The target is the DNA repair protein homolog YozK from Bacillus subtilis.

Target sequence: MTDYSQFPRENILCVDMKSFYASVSAVAMGLNPLTCYLAVVGNTDRQGSVVLAASPALKKDFGIKTGSRLFEIPEDPRIYIVNPQMKLFIRVSTEITKLFYRFVPEKCVHTYSID

Starting nanobody (VHH), numbered sequentially along the chain: EVQLVESGGGLVQAGGSLRLFCAASGFPVSTYIMAWLRQAPGKRREWVADILSERRINYADSVKDRFTISRDNAKNTVSLQMNSLKPEDTAIYFCARARYIIIGPARDQPSLYSYWGQGTQVTVSS

Predicted complex (target, then binder):
Amino acid sequence: MTDYSQFPRENILCVDMKSFYASVSAVAMGLNPLTCYLAVVGNTDRQGSVVLAASPALKKDFGIKTGSRLFEIPEDPRIYIVNPQMKLFIRVSTEITKLFYRFVPEKCVHTYSID
Amino acid sequence: EVQLVESGGGLVQAGGSLRLFCAASGFPVSTYIMAWLRQAPGKRREWVADILSERRINYADSVKDRFTISRDNAKNTVSLQMNSLKPEDTAIYFCARARYIIIGPARDQPSLYSYWGQGTQVTVSS
């Protein structure tokens, strides 16, 4: 796919890493990343702790997203709270980036001055 | 009304055993993770064990192979069998209901539990 900065439509791969870290965590625990309720929370010693990543189903069904606070998560025995696995997140992010470079080996930005 | 009442604490010699009980009311224990936590004098509350089902049981490394958590759904109770007790096990033991399914080392954070019992003292003498 060629990327044209002059044109209104471009083929750009965008990956939202926010929900991806929740999906990585879910898969590591043998959960279905699409249907599970999971939040990655960095510090659980207080109710104001921040959700760093939320699974798609948690966002859809409970409105919980990156930036939500722990106290906004209703008590529900189906919801998983996990600590960040930063080494795993970095490794997976690196592998995904390497895959993207294989599918976009060369970006050509063409400015057409002929018009 | 949700209540948790612990019992079974006491004084025991090192190497001995005790069995703690947590009687729950106002909810079925089978629907939540139920946990035991403990607090020694001058220390933070420490997670000991939890149970969601017979296949979903977890123990802190310090008590693994010595303590056994179990649940009786008909009596709505959770138990902690404590064997090979050490002076380091001396603490107030609390039964708690988890708000969520907690994974990882942060299981000892009080904000993750919605209800607590008043605790039962366990003292292990040398």

All structures and effects described here are computed, so each verdict rests on a prediction of the interface and not on an assay.

The nanobody mutant I101Y, in CDR3, has about the same predicted affinity as the starting sequence. Tyrosine keeps the backbone hydrogen bonds to target I79 and I81 and still rests against target Y80, but gives up isoleucine's contact with target P77. Binder I33 takes over from binder Y32 against that proline, which may offset the loss. The starting design remains the parent sequence, on which further substitutions are made.

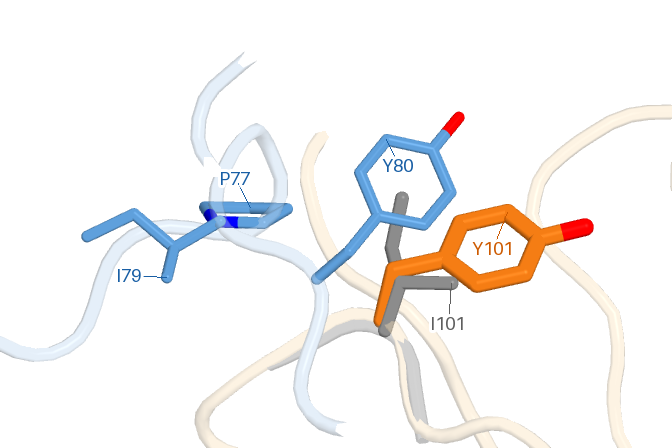
I101Y beside target P77, I79 and Y80, with the old side chain gray, the new one orange and target residues blue. The close-ups each come from a single predicted structure, whose polar contacts are dashed; the discussion ignores those that don't recur across predictions.

R99H is predicted to make a far worse binder. In the parent sequence, this CDR3 arginine lies against target E75 while its backbone pairs with that of target D76. With histidine, the nanobody cannot be placed reliably. A long, positive side chain plausibly suits this acidic loop better than a short, mostly neutral ring.

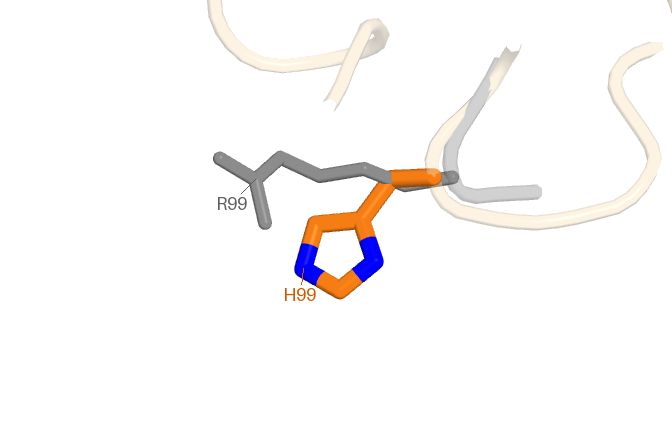
R99H, with the parent binder laid onto the mutant's pose.

Between Q109D and the parent sequence, predicted binding slightly favors the parent. The CDR3 glutamine has no consistent partner in this complex, and aspartate only grazes target S49 and L70. Binder I103 gains a backbone hydrogen bond with target N83, while binder Y32 leaves target E75. These shifts do not clearly explain the small decline.

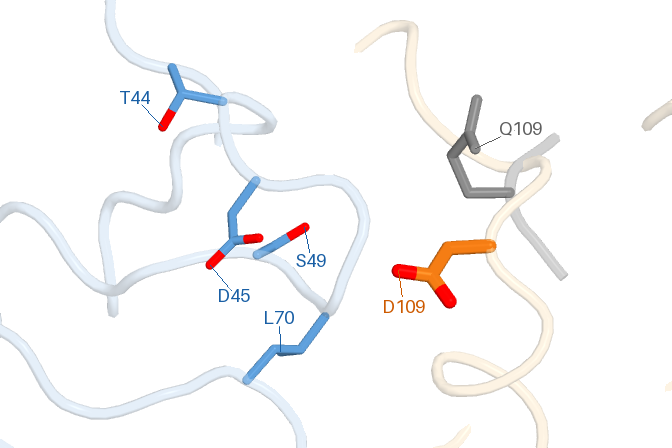
Q109D with target T44, D45, S49 and L70.

The mutant P105E brings a gain in predicted affinity. Proline and glutamate alike only brush target N83, so direct contact offers little explanation. Elsewhere, binder I101 adds contact with target R78 and binder I33 meets target P77, as binder Y32 withdraws from target E75 and P77. Removing the proline ring may let CDR3 settle differently, although the new charge could also matter. P105E joins the parent sequence.

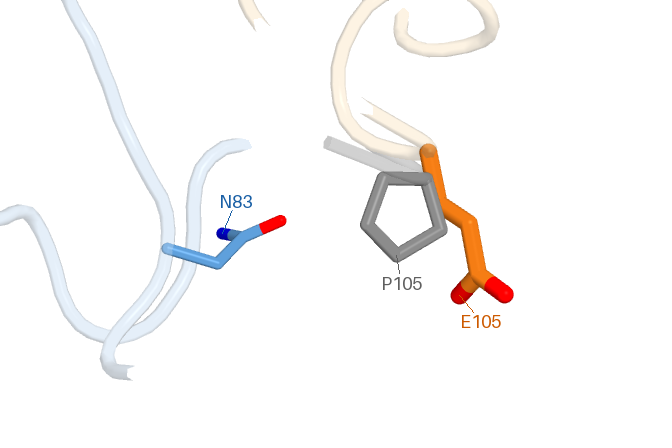
P105E beside target N83.

Q109Y makes no appreciable change to predicted binding. In the new parent sequence, the glutamine lies against target T44 and D45, and tyrosine does the same. Binder A106 gains contact with target T44 as binder I33 loses target P77. This target loop appears to accommodate an aromatic ring without rewarding it.

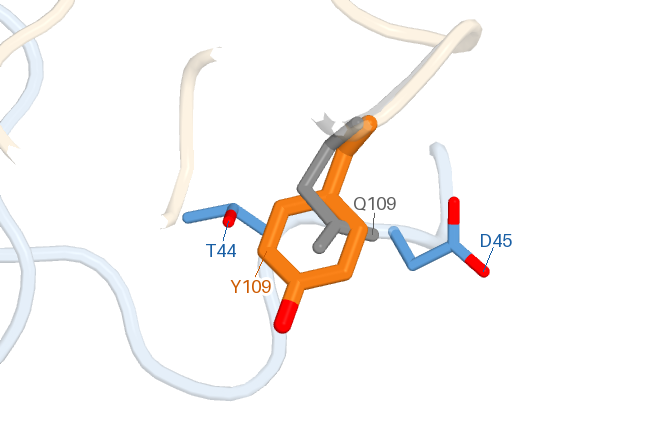
Q109Y beside target T44 and D45.

Q109N against the parent sequence is a tie in modelled binding. The shorter amide still reaches target T44 and D45 and adds a hydrogen bond to the threonine, while binder R56 loses its hydrogen bond to target Y80, among other shifts. A new polar contact need not bring a net benefit, since both partners give up bonds to water to form it.

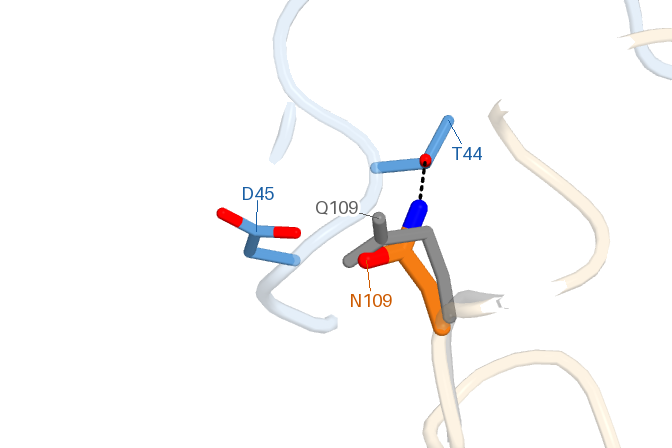
Q109N beside target T44 and D45.

The CDR2 mutant R56T leaves predicted affinity about level. Arginine's hydrogen bond to target Y80 disappears, and threonine finds no lasting contact of its own. The bond seems dispensable, though a new one between binder Q109 and target N43 may compensate. The parent sequence keeps its arginine.

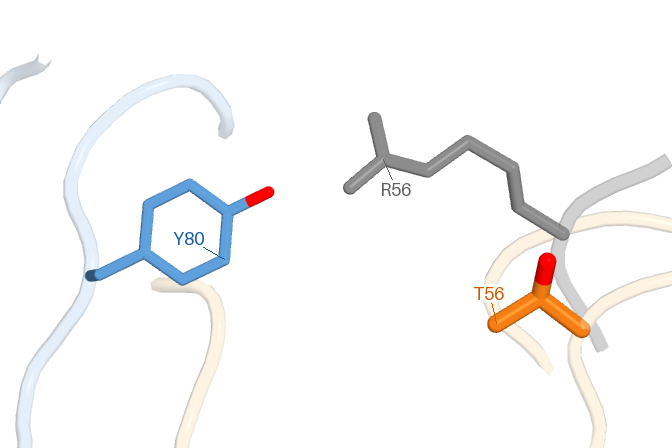
R56T with target Y80.

Y100W, E105S and Q109F together probably make a worse binder, according to the prediction. Binder Y100 sits among target I73, I79 and I81 and hydrogen-bonds to the backbone of target I73. Tryptophan keeps those nonpolar neighbors and reaches target L70, but bonds to the backbone of target P74 instead. Serine, like glutamate, only skims target N83, and phenylalanine shifts position 109 from target T44 and D45 to D45 and R46. The likely loss cannot be assigned to any one substitution.

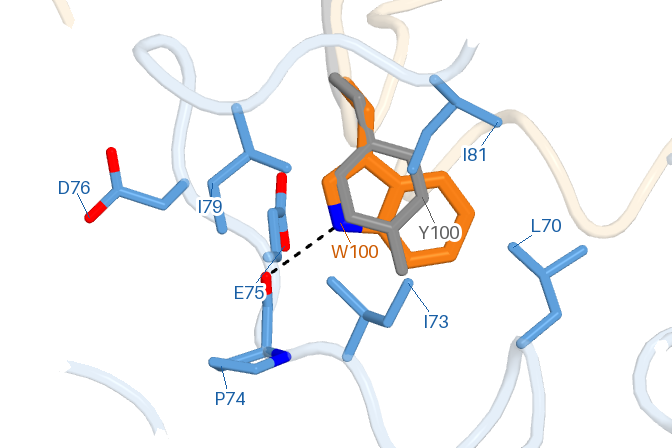
Y100W among target L70, I73, P74, E75, D76, I79 and I81.

The combination E54G, I103P and Q109S ties with the parent sequence in computed binding. Position 54 in CDR2 has no stable target contact in either form. Proline at 103 preserves the packing against target M29, Y80 and V82 but, lacking an amide hydrogen, loses the backbone bond to target I81. Serine hydrogen-bonds to target T44 and D45, and binder R44 forms a salt bridge with that aspartate. Gains and losses may cancel, so the tie does not show that proline alone is harmless.

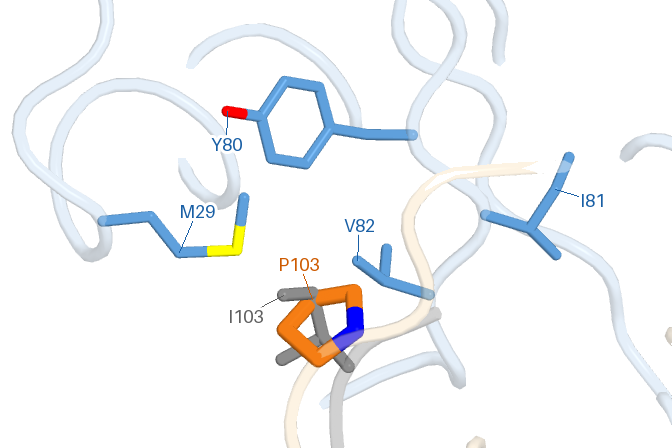
I103P with target M29, Y80, I81 and V82.

The mutant S114D suffers a large loss of predicted affinity. The CDR3 serine hydrogen-bonds to target E75, whereas the aspartate mutant has no dependable bound arrangement. Charge repulsion is the likely cause: a small hydrogen-bond donor becomes a carboxylate next to the very glutamate that forms a salt bridge with binder R97.

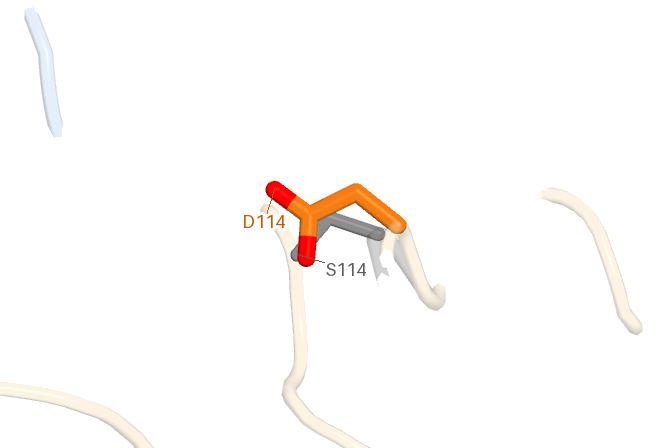
S114D, with the parent binder superimposed on the mutant's pose.

I57T, I102L and D108Y together give a better predicted binder. In CDR3, leucine at 102 packs against target I81, which isoleucine only grazed. Binder positions 57 and 108 make no sustained target contact before or after. Moving the side-chain branch one carbon outward may improve the nonpolar fit at 102, but the leucine is not tested alone. All three substitutions enter the parent sequence.

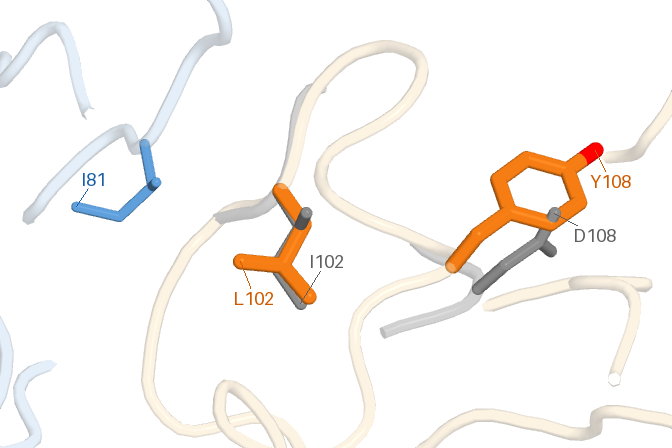
I102L and D108Y with target I81.

Set against I101D, the parent sequence has a large advantage in predicted binding. The isoleucine lies along target P77, R78, I79 and Y80, and its backbone pairs with target I79 and I81. Aspartate leaves no trustworthy model of the complex. It presumably removes nonpolar cover from the paired backbones and introduces a charge that is costly to strip of water.

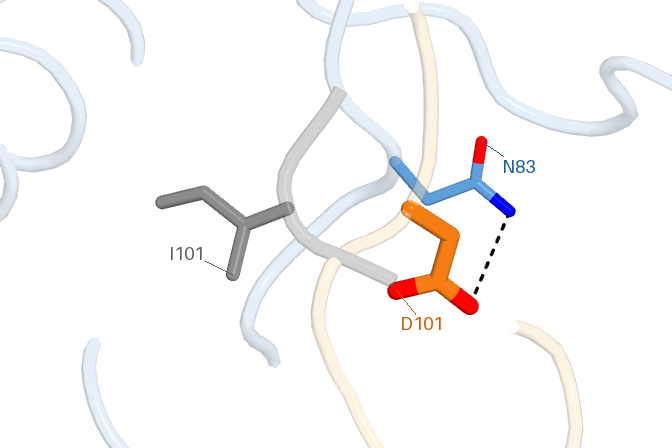
I101D and target N83, with the parent binder laid onto the mutant's pose.

The mutant A98N loses predicted affinity. Alanine and asparagine both make only glancing contact with target E75. The differences lie elsewhere: binder I33, R56 and I101 lose their respective contacts with target P77, R78 and Y80 in a reshuffle, with the arginine leaving Y80 and the CDR3 isoleucine leaving R78. Binder Y32 and A106 pick up target P77 and T44. The larger, polar side chain may disturb how the base of CDR3 sits.

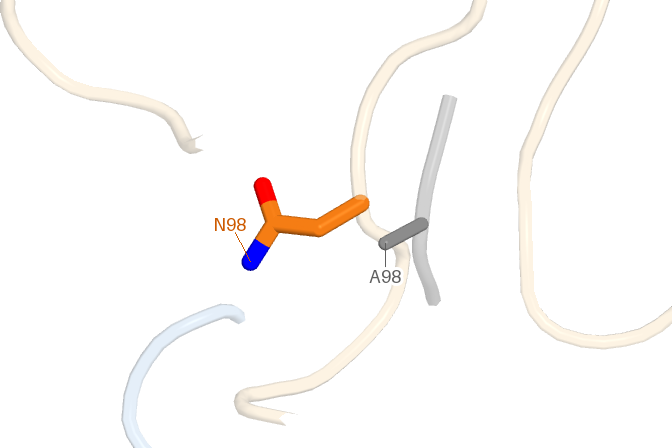
A98N in the binder, seen close up.

L102I, E105P and Q109N together yield a worse binder in the prediction. Restoring isoleucine loosens the contact with target I81, the restored proline rests on target N83, and asparagine hydrogen-bonds to the backbone of target T44. Binder R99 even gains a salt bridge with target E75, though binder I101 loses target R78. The result is consistent with L102 or E105 being useful, but does not separate them.

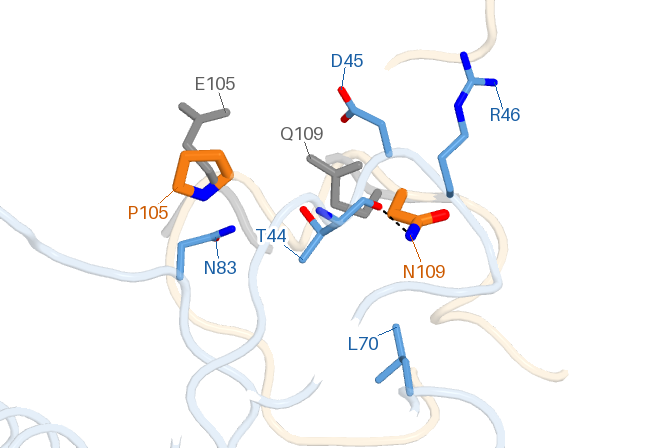
Q109N and E105P with target T44, D45, R46, L70 and N83.

Q109A holds a slight advantage over the parent sequence in predicted binding. Alanine keeps the contact with target T44 and drops the one with target D45. The contacts do not explain the gain, although a methyl group has less freedom to lose on binding than a flexible glutamine. Q109A is carried into the parent sequence.

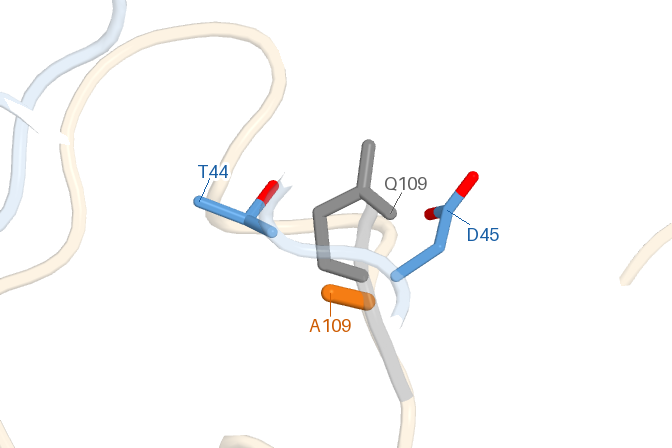
Q109A beside target T44 and D45.

The CDR3 mutant L112Q shows a loss of predicted affinity. Leucine spans target T44 and L70. Glutamine stays on the threonine and hydrogen-bonds to its backbone, but no longer reaches target L70, and binder E105 loses its backbone bond to target N83. New hydrogen bonds from binder S111 to the backbone of target T44 and D45 apparently cannot make up for these losses.

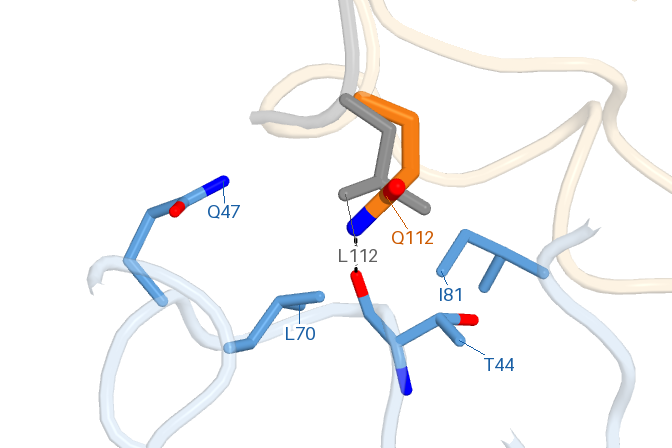
L112Q with target T44, Q47, L70 and I81.

I101F is modelled as a far worse binder. Backbone pairing with target I79 and I81 survives, but packing along target P77 through Y80 shrinks to Y80 alone. A rigid ring seems to follow this surface less well than a branched aliphatic chain. Yet tyrosine made the same contacts and was tolerated in the starting design, so the ring cannot be the whole explanation. The missing hydroxyl may matter, or isoleucine may contribute more in the present parent sequence, where it packs more broadly.

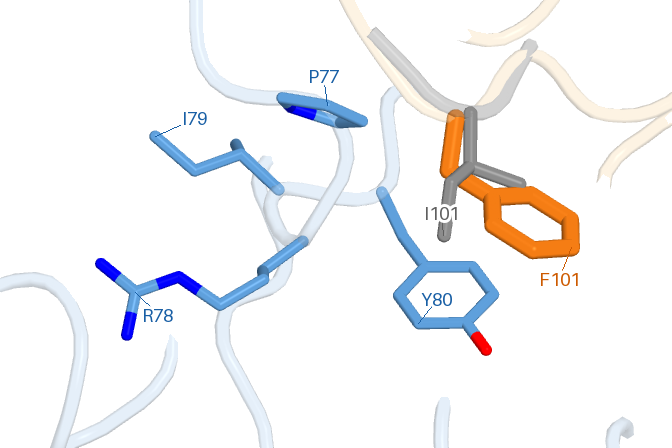
I101F along target P77, R78, I79 and Y80.

I33Q and the parent sequence come out even in predicted binding. The CDR1 isoleucine touches target P77, while glutamine has no settled partner. Binder Y32 moves onto the proline and binder R99 gains a salt bridge with target E75, suggesting that other residues can cover the loss. The substitution is not retained.

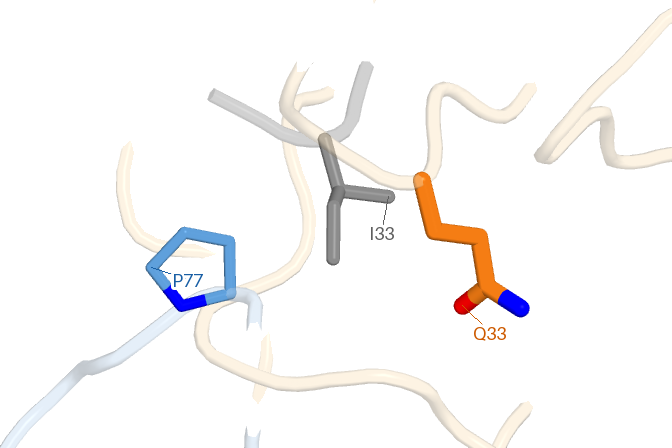
I33Q with target P77.

The mutant combining R99K, I101F and I103M has lower predicted affinity. Lysine reproduces arginine's contacts with target E75 and D76, and methionine keeps those of isoleucine with target M29, Y80, I81 and V82. Phenylalanine again packs only against target Y80. Its poor showing alone in the same parent sequence makes it the likeliest cause, while the separate effects of lysine and methionine remain unknown.

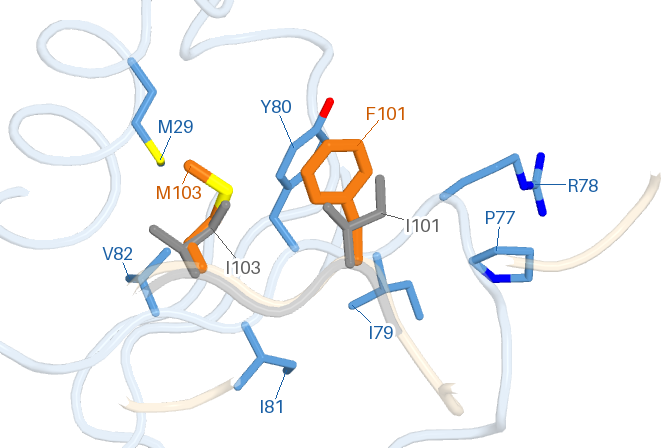
I101F and I103M with target M29 and the stretch from P77 to V82.

The best design carries I57T, I102L, P105E, D108Y and Q109A. It is predicted to bind far better than the starting nanobody, and its interface is modelled with confidence.

Final sequence: EVQLVESGGGLVQAGGSLRLFCAASGFPVSTYIMAWLRQAPGKRREWVADILSERRTNYADSVKDRFTISRDNAKNTVSLQMNSLKPEDTAIYFCARARYILIGEARYAPSLYSYWGQGTQVTVSS

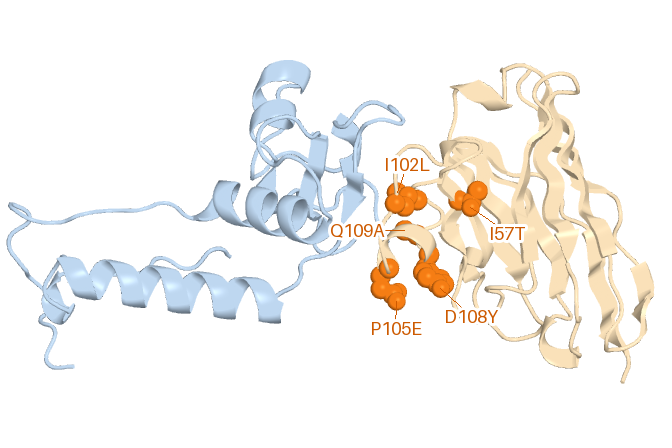
The final complex, with the target pale blue, the binder pale orange and the side chains that differ from the start as orange spheres.

Against YozK, the predictions favor a CDR3 whose backbone pairs with target D76, I79 and I81 while nonpolar side chains cover the adjoining surface. Binder Y100 sits among target I73, I79 and I81, binder I101 follows target P77 through Y80, binder L102 rests on target I81, and binder I103 meets target M29, Y80 and V82. Isoleucine is the safest choice at 101, where aspartate and phenylalanine are strongly disfavored.

Around target E75, the favored arrangement is positive or hydrogen-bond-donating: binder R97 supplies a salt bridge, R99 a long basic side chain and S114 a small hydroxyl. Histidine at 99 and aspartate at 114 carry large predicted penalties, and alanine is preferred to asparagine at 98.

At the margins, the predictions favor glutamate over proline at binder position 105, a nonpolar leucine at 112 to span target T44 and L70, and, slightly, alanine at 109. Binder positions 33 and 56 tolerate the replacements tried. Trading nonpolar packing for extra hydrogen bonds to the target's T44 loop is best avoided, since no mutant that adds such bonds improves predicted binding.